User: The target is a DUF1573 domain-containing protein from Kiritimatiellota, possibly just one domain of it, and the binder is a nanobody.

Target sequence: MMKRMVFLLAALLLPMLGKAVQGYKLVCDAPVYNFGTVDQTAVITNVFILRNEGDLTFPFKYIHTSCGCTKGRLEKRMIGPGEEVKLTAVYKAKNRSGRQKKSLRVIPMDSAEPAIVLYLEGFVNAP

Starting nanobody: QVQLQESGGGLVQAGGSLRLSCAVSGINVSIQTMYWYRQAPGKQRELVAIIDRQDNRLYADSAKGRFTISRDNTKNTVYLQMDNLKPEDTAVYYCNAKGGRAKYWGQGTQVTVSS

Here is the predicted structure of the unmutated complex.
Amino acid sequence: MMKRMVFLLAALLLPMLGKAVQGYKLVCDAPVYNFGTVDQTAVITNVFILRNEGDLTFPFKYIHTSCGCTKGRLEKRMIGPGEEVKLTAVYKAKNRSGRQKKSLRVIPMDSAEPAIVLYLEGFVNAP
Amino acid sequence: QVQLQESGGGLVQAGGSLRLSCAVSGINVSIQTMYWYRQAPGKQRELVAIIDRQDNRLYADSAKGRFTISRDNTKNTVYLQMDNLKPEDTAVYYCNAKGGRAKYWGQGTQVTVSS
Repeated sequence: MMKRMVFLLAALLLPMLGKAVQGYKLVCDAPVYNFGTVDQTAVITNVFILRNEGDLTFPFKYIHTSCGCTKGRLEKRMIGPGEEVKLTAVYKAKNRSGRQKKSLRVIPMDSAEPAIVLYLEGFVNAP
Repeated sequence: QVQLQESGGGLVQAGGSLRLSCAVSGINVSIQTMYWYRQAPGKQRELVAIIDRQDNRLYADSAKGRFTISRDNTKNTVYLQMDNLKPEDTAVYYCNAKGGRAKYWGQGTQVTVSS
């Protein structure tokens, strides 16, 4: 009885060799936020929803923005497989005019390359 | 040619401590990002701790304040000090390194925490 169950359990455990582990993969359904046309008094806020579609945890390091006018905050530093997380992006239009496209590059601890790039874009009226 | 070998696991009572070691050959731990993962039966492998090339450290919420990742460059070895162990820490612990696009895994070491 015991030997038969041990063999059956071992046979059932062997198929747990899953597909090759591929790492993390951040995705966002709406990676570009269009804020339309605004005046220089505007402060634009958008919440991007990021999801890790990979099979290993994403280890967040920092967000690199294209200018000091743009700031981003990720709500967690470790994003597990299948997990969604919010990234709050803020753009201040003060002293800007014309067409704007500002990037937020989400940088992991284990690579210099961004895992995803997000954008705030729009037009700022001249004073 | 890259090999990682974990050791230091075993059976320990709740509240106890263990120090895991990961002996590495074929790559230099001082210039790599190094990771500790764990996997309990029927669960996904989860990241417990990471140390980057500049010694910045990050921990899972379940490990924060109790576990410490470190490395000894002269021994080419990475450690996980685990204090105040709990039954939910029971798992196989894996050391991991990233070399370019390849990921290198050890065989794992069993940690069992009894109540």

Where do they meet?

Reply: Mostly on target loops carrying Leu56, Thr57, Pro59, Arg77, Met78, Met109 and Asp110, with Lys61 on a strand. Numbering runs sequentially along each chain, without an antibody scheme. Nothing here is measured in a lab: the structures and every effect are computed predictions.

User: The binder's Asp52, in CDR2, forms a salt bridge with target Lys61 and rests against Met109. Tell me what Asp52 to Asn does to affinity.

Reply: It raises predicted affinity, making this design the incumbent. Asn52 gives up the salt bridge but stays against target Met109 and hydrogen-bonds to its backbone, while binder Asn56 also settles against Met109. The likely advantage is that an amide can donate a hydrogen bond, which a charged carboxylate cannot.

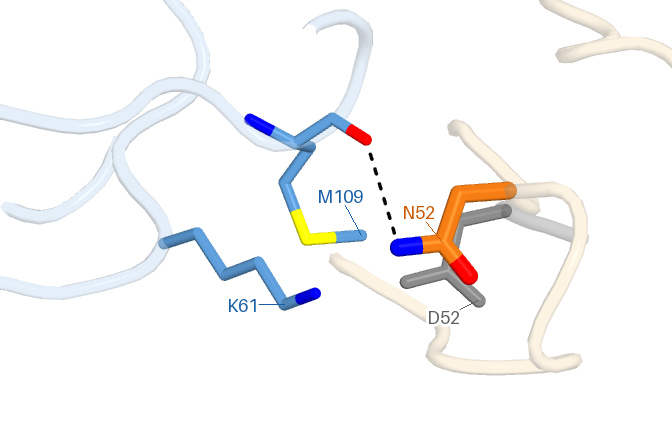
Asp52 to Asn beside Lys61 and Met109, with the old side chain gray, the new one orange and target residues blue. Each close-up shows one of several predicted models, with close polar atoms joined by dashes; the text counts only contacts that most of the models share.

User: Leu58, in CDR2, lies against target Pro59, Arg77, Met78 and Met109. Relative to the incumbent, is the Leu58 to Val design tighter or looser?

Reply: Much looser, by prediction. Valine keeps the other contacts but loses Pro59. It probably reaches too little of this largely nonpolar patch and offers nothing in exchange.

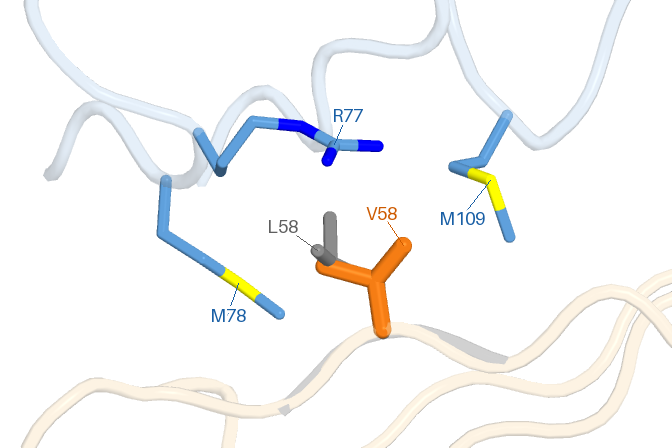
Leu58 to Val near target Arg77, Met78 and Met109, with the old binder laid onto the new pose.

User: Thr33, in CDR1, touches target Asp110, and Asn56, in CDR2, touches Met109. What are Thr33 to Val and Asn56 to Glu together likely to do to binding?

Reply: Likely enhance it, in the model, and both mutations join the incumbent. Val33 still touches Asp110, Glu56 forms a salt bridge with target Lys61, and binder Lys103 slips off target Leu56. Pairing Lys61 with an acid again may help, but neither mutation is isolated.

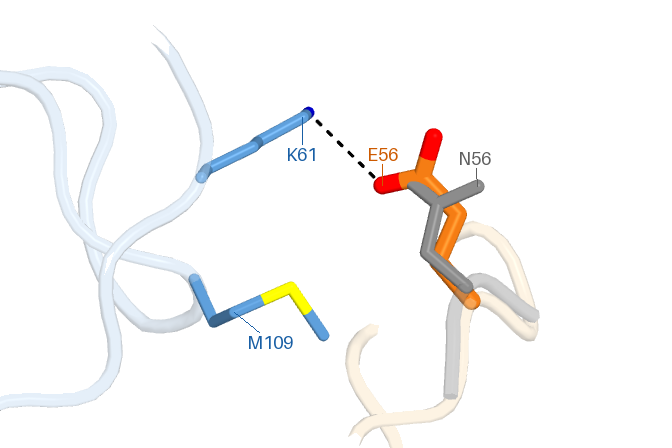
Asn56 to Glu, with target Lys61 and Met109.

User: Tyr35, in CDR1, presses against target Asp110 and hydrogen-bonds to it, while Glu56 pairs with Lys61. Tell me whether Tyr35 to Lys with Glu56 to Tyr affects binding.

Reply: It seems to: predicted binding weakens. Lys35 makes a salt bridge with target Asp110, which binder Lys98 now also touches. Tyr56 lies against Met109, with no bridge to Lys61, and Asn52 loses its backbone hydrogen bond. Those losses may outweigh the new charge pair.

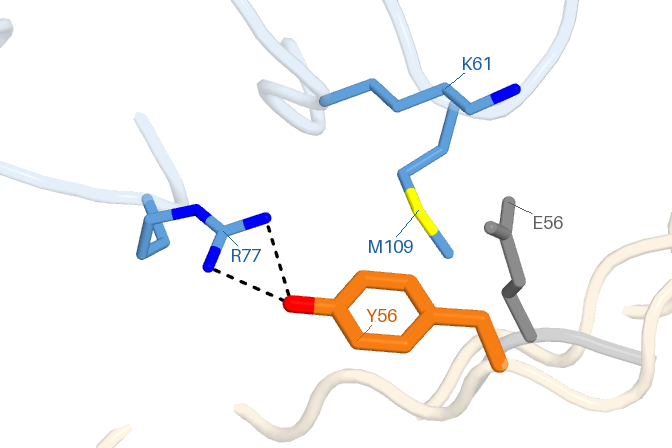
Glu56 to Tyr, with target Lys61, Arg77 and Met109.

User: Ala102, in CDR3, has no steady target contact. Is binding preserved, improved or reduced following Ala102 to Asp?

Reply: Preserved, as computed. The aspartate finds no partner either, so its charge presumably matters little. The incumbent stays.

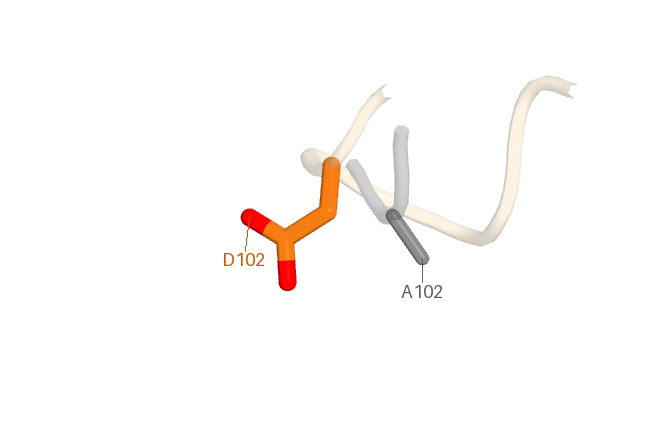
Ala102 to Asp, with no target residue near enough to draw.

User: In CDR2, Arg57 grazes target Met109, and Leu58 covers the patch from Pro59 to Met109. What does Arg57 to Gly with Leu58 to Asn do to affinity?

Reply: It lowers predicted affinity sharply. No reliable pose emerges, so there are no new contacts to describe. Glycine may loosen the backbone while asparagine removes nonpolar packing, but their shares can't be separated.

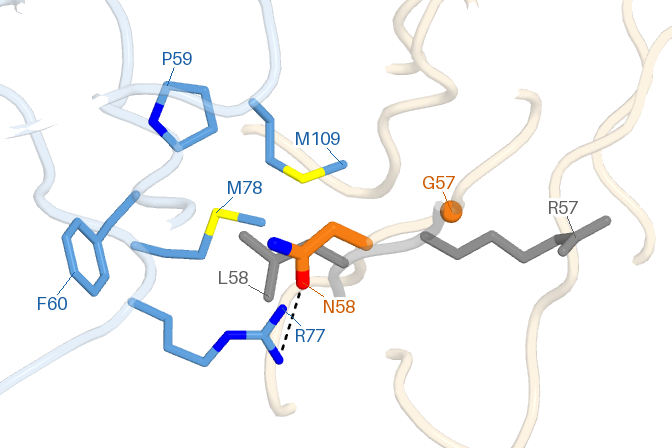
Arg57 to Gly and Leu58 to Asn, with target Pro59, Arg77, Met78 and Met109.

User: Leu58 has those same partners, and Lys98, in CDR3, brushes target Asp110. Is a design with Leu58 to Gly and Lys98 to Glu tighter or looser than the incumbent?

Reply: Looser, the prediction says. Gly58 only skims target Met78 and Met109, and Glu98 has no steady contact. The pose shifts, and binder Leu47 gains a backbone hydrogen bond to target Thr57. Lost packing is a plausible cause, though the contacts don't explain why this costs less than valine does.

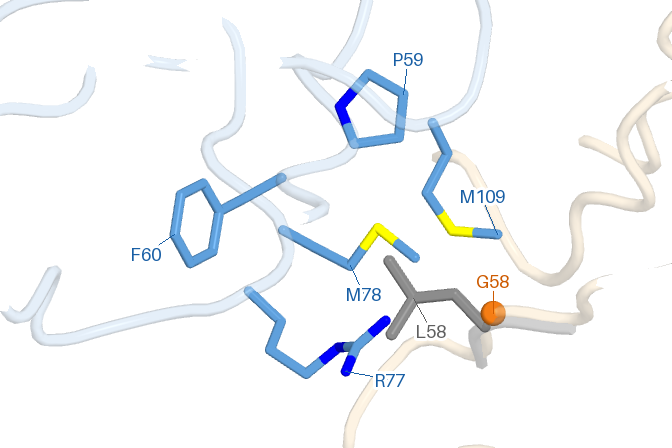
Leu58 to Gly, with target Pro59, Arg77, Met78 and Met109.

User: Asn28, in CDR1, makes no lasting contact with the target. What's Asn28 to Ser likely to do to binding?

Reply: Likely nothing, going by the model. Serine also stays clear of the target, so this small polar swap isn't carried forward.

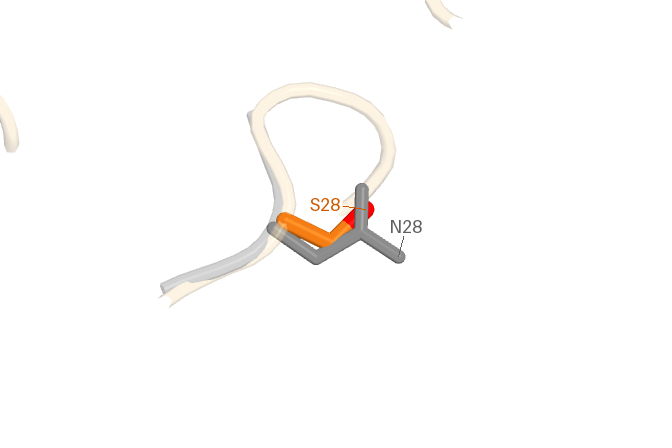
Asn28 to Ser, with no target residue in drawing range.

User: Arg57 grazes target Met109, and Lys103, in CDR3, now just brushes Gln22. Tell me whether Arg57 to Ile with Lys103 to Arg affects binding.

Reply: It seems to: predicted binding improves, and this becomes the incumbent. Ile57 still only grazes Met109, but Arg103 lies against target Leu56 and forms a salt bridge with Asp110. Arginine's long stem and broad charged tip may serve both neighbors at once. That makes it the likelier contributor, although the mutations arrive together.

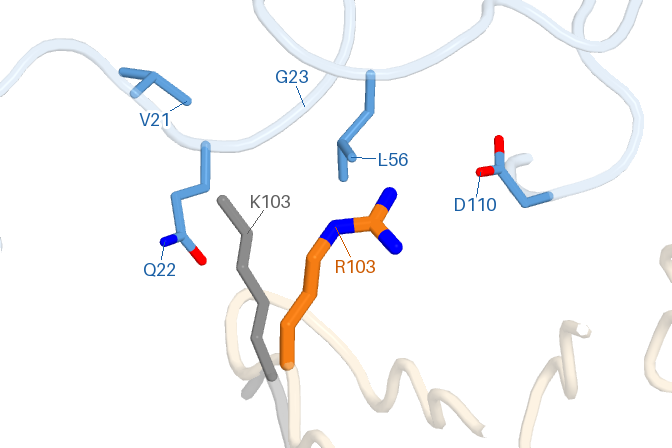
Lys103 to Arg, with target Gln22, Leu56 and Asp110.

User: Val33 touches target Asp110, and Leu58 sits among Pro59, Arg77, Met78 and Met109. Is binding preserved, improved or reduced following Val33 to Gln and Leu58 to Trp?

Reply: Greatly reduced, in the prediction. Gln33 adds a hydrogen bond to the backbone of target Asp110. Trp58 loses target Arg77, which instead bonds with the binder's Tyr59 backbone and Asp61. Binder Leu47 moves from target Met78 to Pro59, and Asn52 leaves Met109 altogether. The bulky ring may pry CDR2 out of place, though Gln33 could contribute.

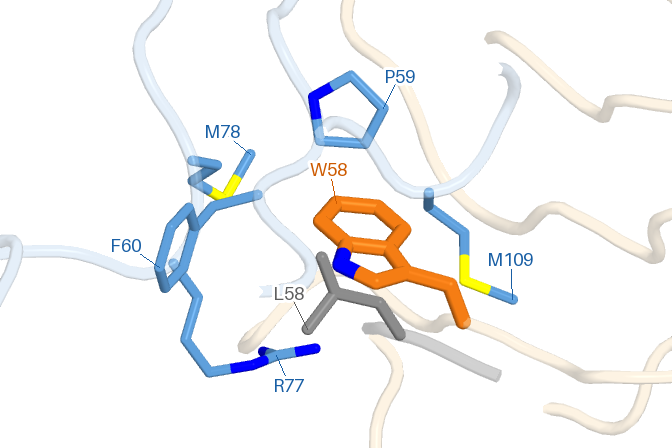
Leu58 to Trp, with target Pro59, Arg77, Met78 and Met109.

User: Neither Asn28 nor CDR2's Arg53 steadily touches the target. Tell me what Asn28 to Thr with Arg53 to Thr does to affinity.

Reply: It leaves predicted affinity about unchanged. Neither threonine engages the target, which suggests both positions lie outside the working interface. The incumbent stays.

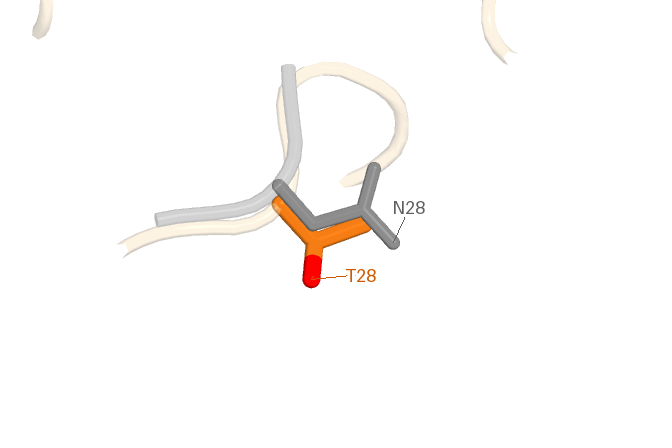
Asn28 to Thr, with no target residue close enough to show.

User: Asn52 rests on target Met109 and hydrogen-bonds to its backbone. Against the incumbent, is the Asn52 to Ile design tighter or looser?

Reply: Looser, as modelled. Isoleucine still touches Met109, and binder Glu56 now does too, but a hydrocarbon side chain cannot make the hydrogen bond. Packing alone apparently doesn't replace it.

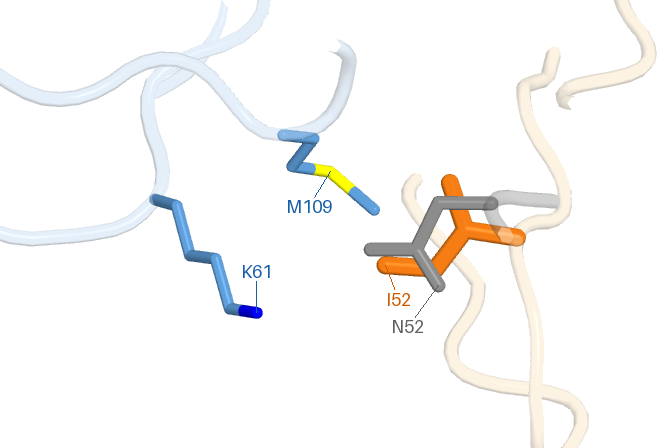
Asn52 to Ile, with target Lys61 and Met109.

User: Tyr35 hydrogen-bonds to target Asp110, and Ile50, in CDR2, sits against Pro59 and Met109. What are Tyr35 to Phe and Ile50 to Lys likely to do to binding?

Reply: Likely diminish it severely, and the prediction offers no trustworthy pose. Phenylalanine lacks the hydroxyl, while lysine brings a charge to a nonpolar contact. Burying that charge is a plausible cause, but neither mutation is tested alone.

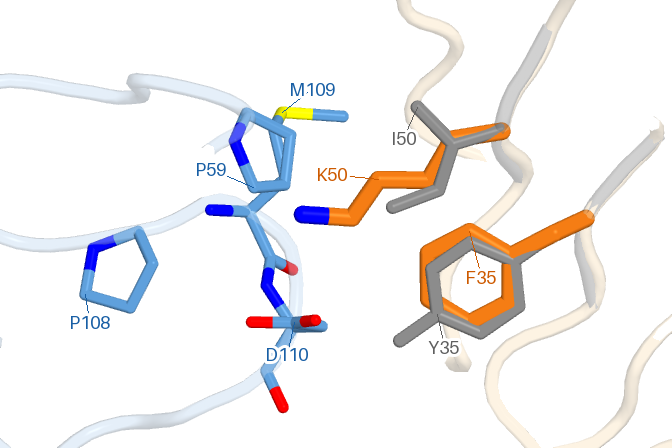
Ile50 to Lys and Tyr35 to Phe, laid onto the earlier design's pose near target Pro59, Met109 and Asp110.

User: Leu58 contacts target Pro59, Arg77, Met78 and Met109. Tell me whether Leu58 to Asp affects binding.

Reply: It doesn't appear to in the model, so the incumbent stays. Asp58 loses Pro59 and Met109 but keeps Met78 and forms a salt bridge with Arg77. Binder Leu47 also gains a backbone hydrogen bond to target Thr57. The charge pair may repay the lost packing, something valine cannot do.

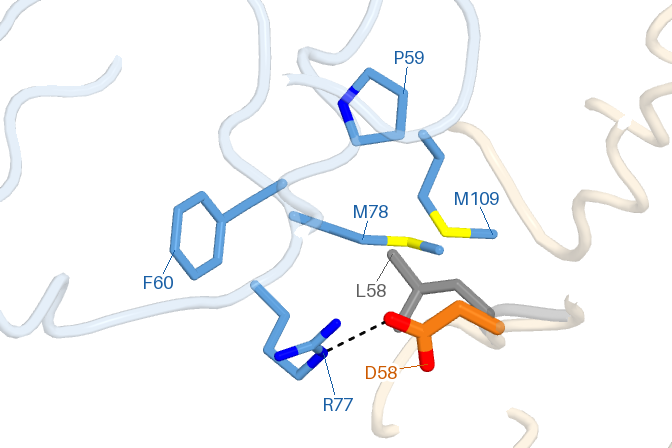
Leu58 to Asp, with target Pro59, Arg77, Met78 and Met109.

User: Glu56 pairs with target Lys61, and Gly99, in CDR3, has no steady contact. Is binding preserved, improved or reduced following Glu56 to Trp and Gly99 to Pro?

Reply: Preserved, by prediction, and neither is carried forward. Trp56 lies against Lys61, Pro99 stays off the target, and Arg103 loses its bridge to target Asp110. A ring against the lysine may stand in for the acid, and neither salt bridge looks indispensable.

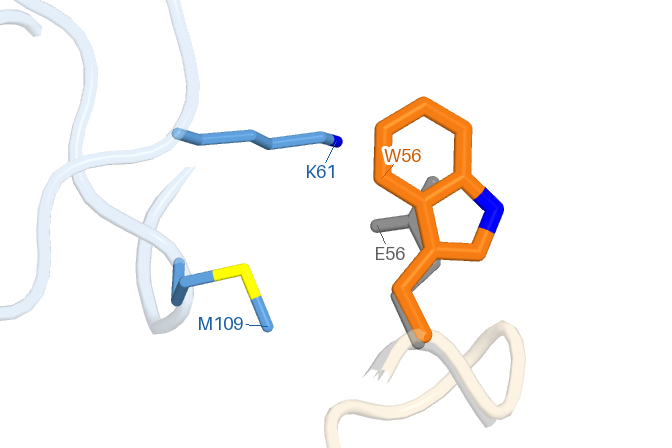
Glu56 to Trp in the Pro99 design, with target Lys61 and Met109.

User: In the incumbent, Glu56 pairs with target Lys61, and Arg103 contacts Leu56 and Asp110. What does Glu56 to Trp with Arg103 to Gly do to affinity?

Reply: It lowers predicted affinity. Trp56 touches target Lys61 and Met109, while Gly103 makes no steady contact. Since the previous design tolerates both Trp56 and the loss of the Asp110 bridge, the missing packing on target Leu56 is a reasonable suspect, though position 99 differs too.

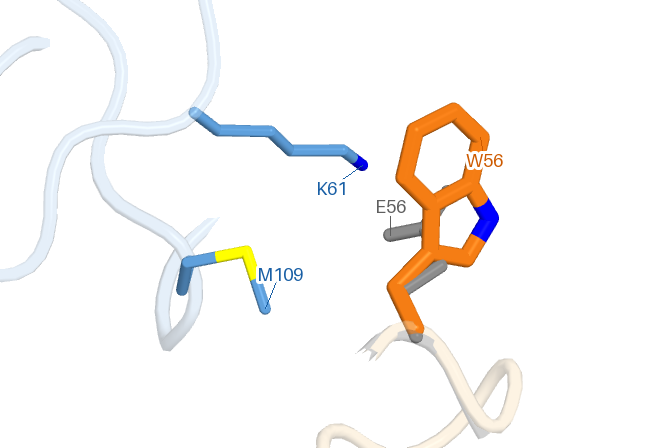
Glu56 to Trp in the Gly103 design, with target Lys61 and Met109.

User: Asn52 contacts target Met109 and bonds to its backbone. Is the Asn52 to Tyr design tighter or looser than the incumbent?

Reply: Far looser, as computed. Tyrosine loses the hydrogen bond and scarcely reaches Met109. Its ring is probably too large to sit where the amide does, which would explain why it fares worse than isoleucine.

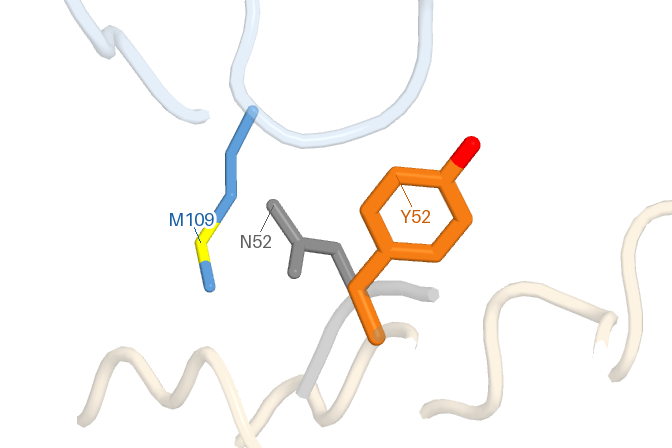
Asn52 to Tyr, with target Met109.

User: Tyr35 lies against target Asp110 and hydrogen-bonds to it. What's Tyr35 to Glu likely to do to binding?

Reply: Likely nothing, according to the prediction, and the incumbent stays. Glu35 puts a negative charge close to Asp110, which would normally repel. Binder Lys98 now touches Asp110 and might soften that, but the contacts don't fully explain the tolerance. The tyrosine's hydrogen bond seems dispensable.

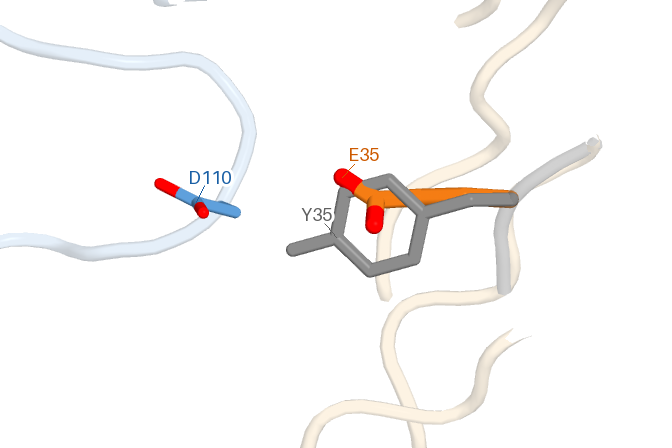
Tyr35 to Glu, with target Asp110.

User: Which design is best overall?

Reply: The one carrying Thr33 to Val, Asp52 to Asn, Asn56 to Glu, Arg57 to Ile and Lys103 to Arg. It is predicted to bind far better than the start, with a confidently modelled interface.

Final sequence: QVQLQESGGGLVQAGGSLRLSCAVSGINVSIQVMYWYRQAPGKQRELVAIINRQDEILYADSAKGRFTISRDNTKNTVYLQMDNLKPEDTAVYYCNAKGGRARYWGQGTQVTVSS

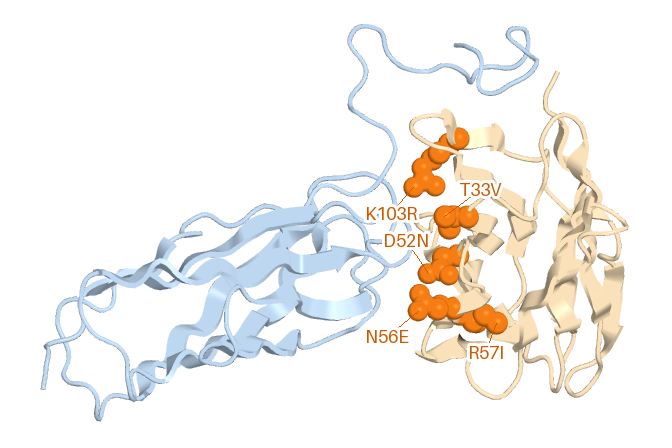
The whole final complex, with the target pale blue, the binder pale orange and side chains that differ from the start as orange spheres.

User: What does this target want from a binder?

Reply: The predictions favor a close fit from CDR2. Binder position 52 does best with asparagine, a compact hydrogen-bond partner for the backbone of target Met109. Position 58 suits leucine across target Pro59, Arg77, Met78 and Met109, or aspartate paired with Arg77. Ile50 gives nonpolar cover to target Pro59 and Met109, and position 56 can meet Lys61 with glutamate or, apparently, tryptophan.

Arginine at binder position 103 is favored for reaching target Leu56 and Asp110. Val33 and Tyr35 also meet Asp110, though glutamate can replace the tyrosine. The framework's Tyr37 and Trp105 rest on target Leu56, and Leu47 on target Thr57 and Met78, but these go untested. Binder positions 28, 53 and 102 seem to matter little.

The predictions disfavor aspartate, isoleucine and especially tyrosine at 52, and valine at 58. On weaker evidence from paired mutations, they also argue against glycine, asparagine or tryptophan at 58, lysine at 50 and glycine at 103.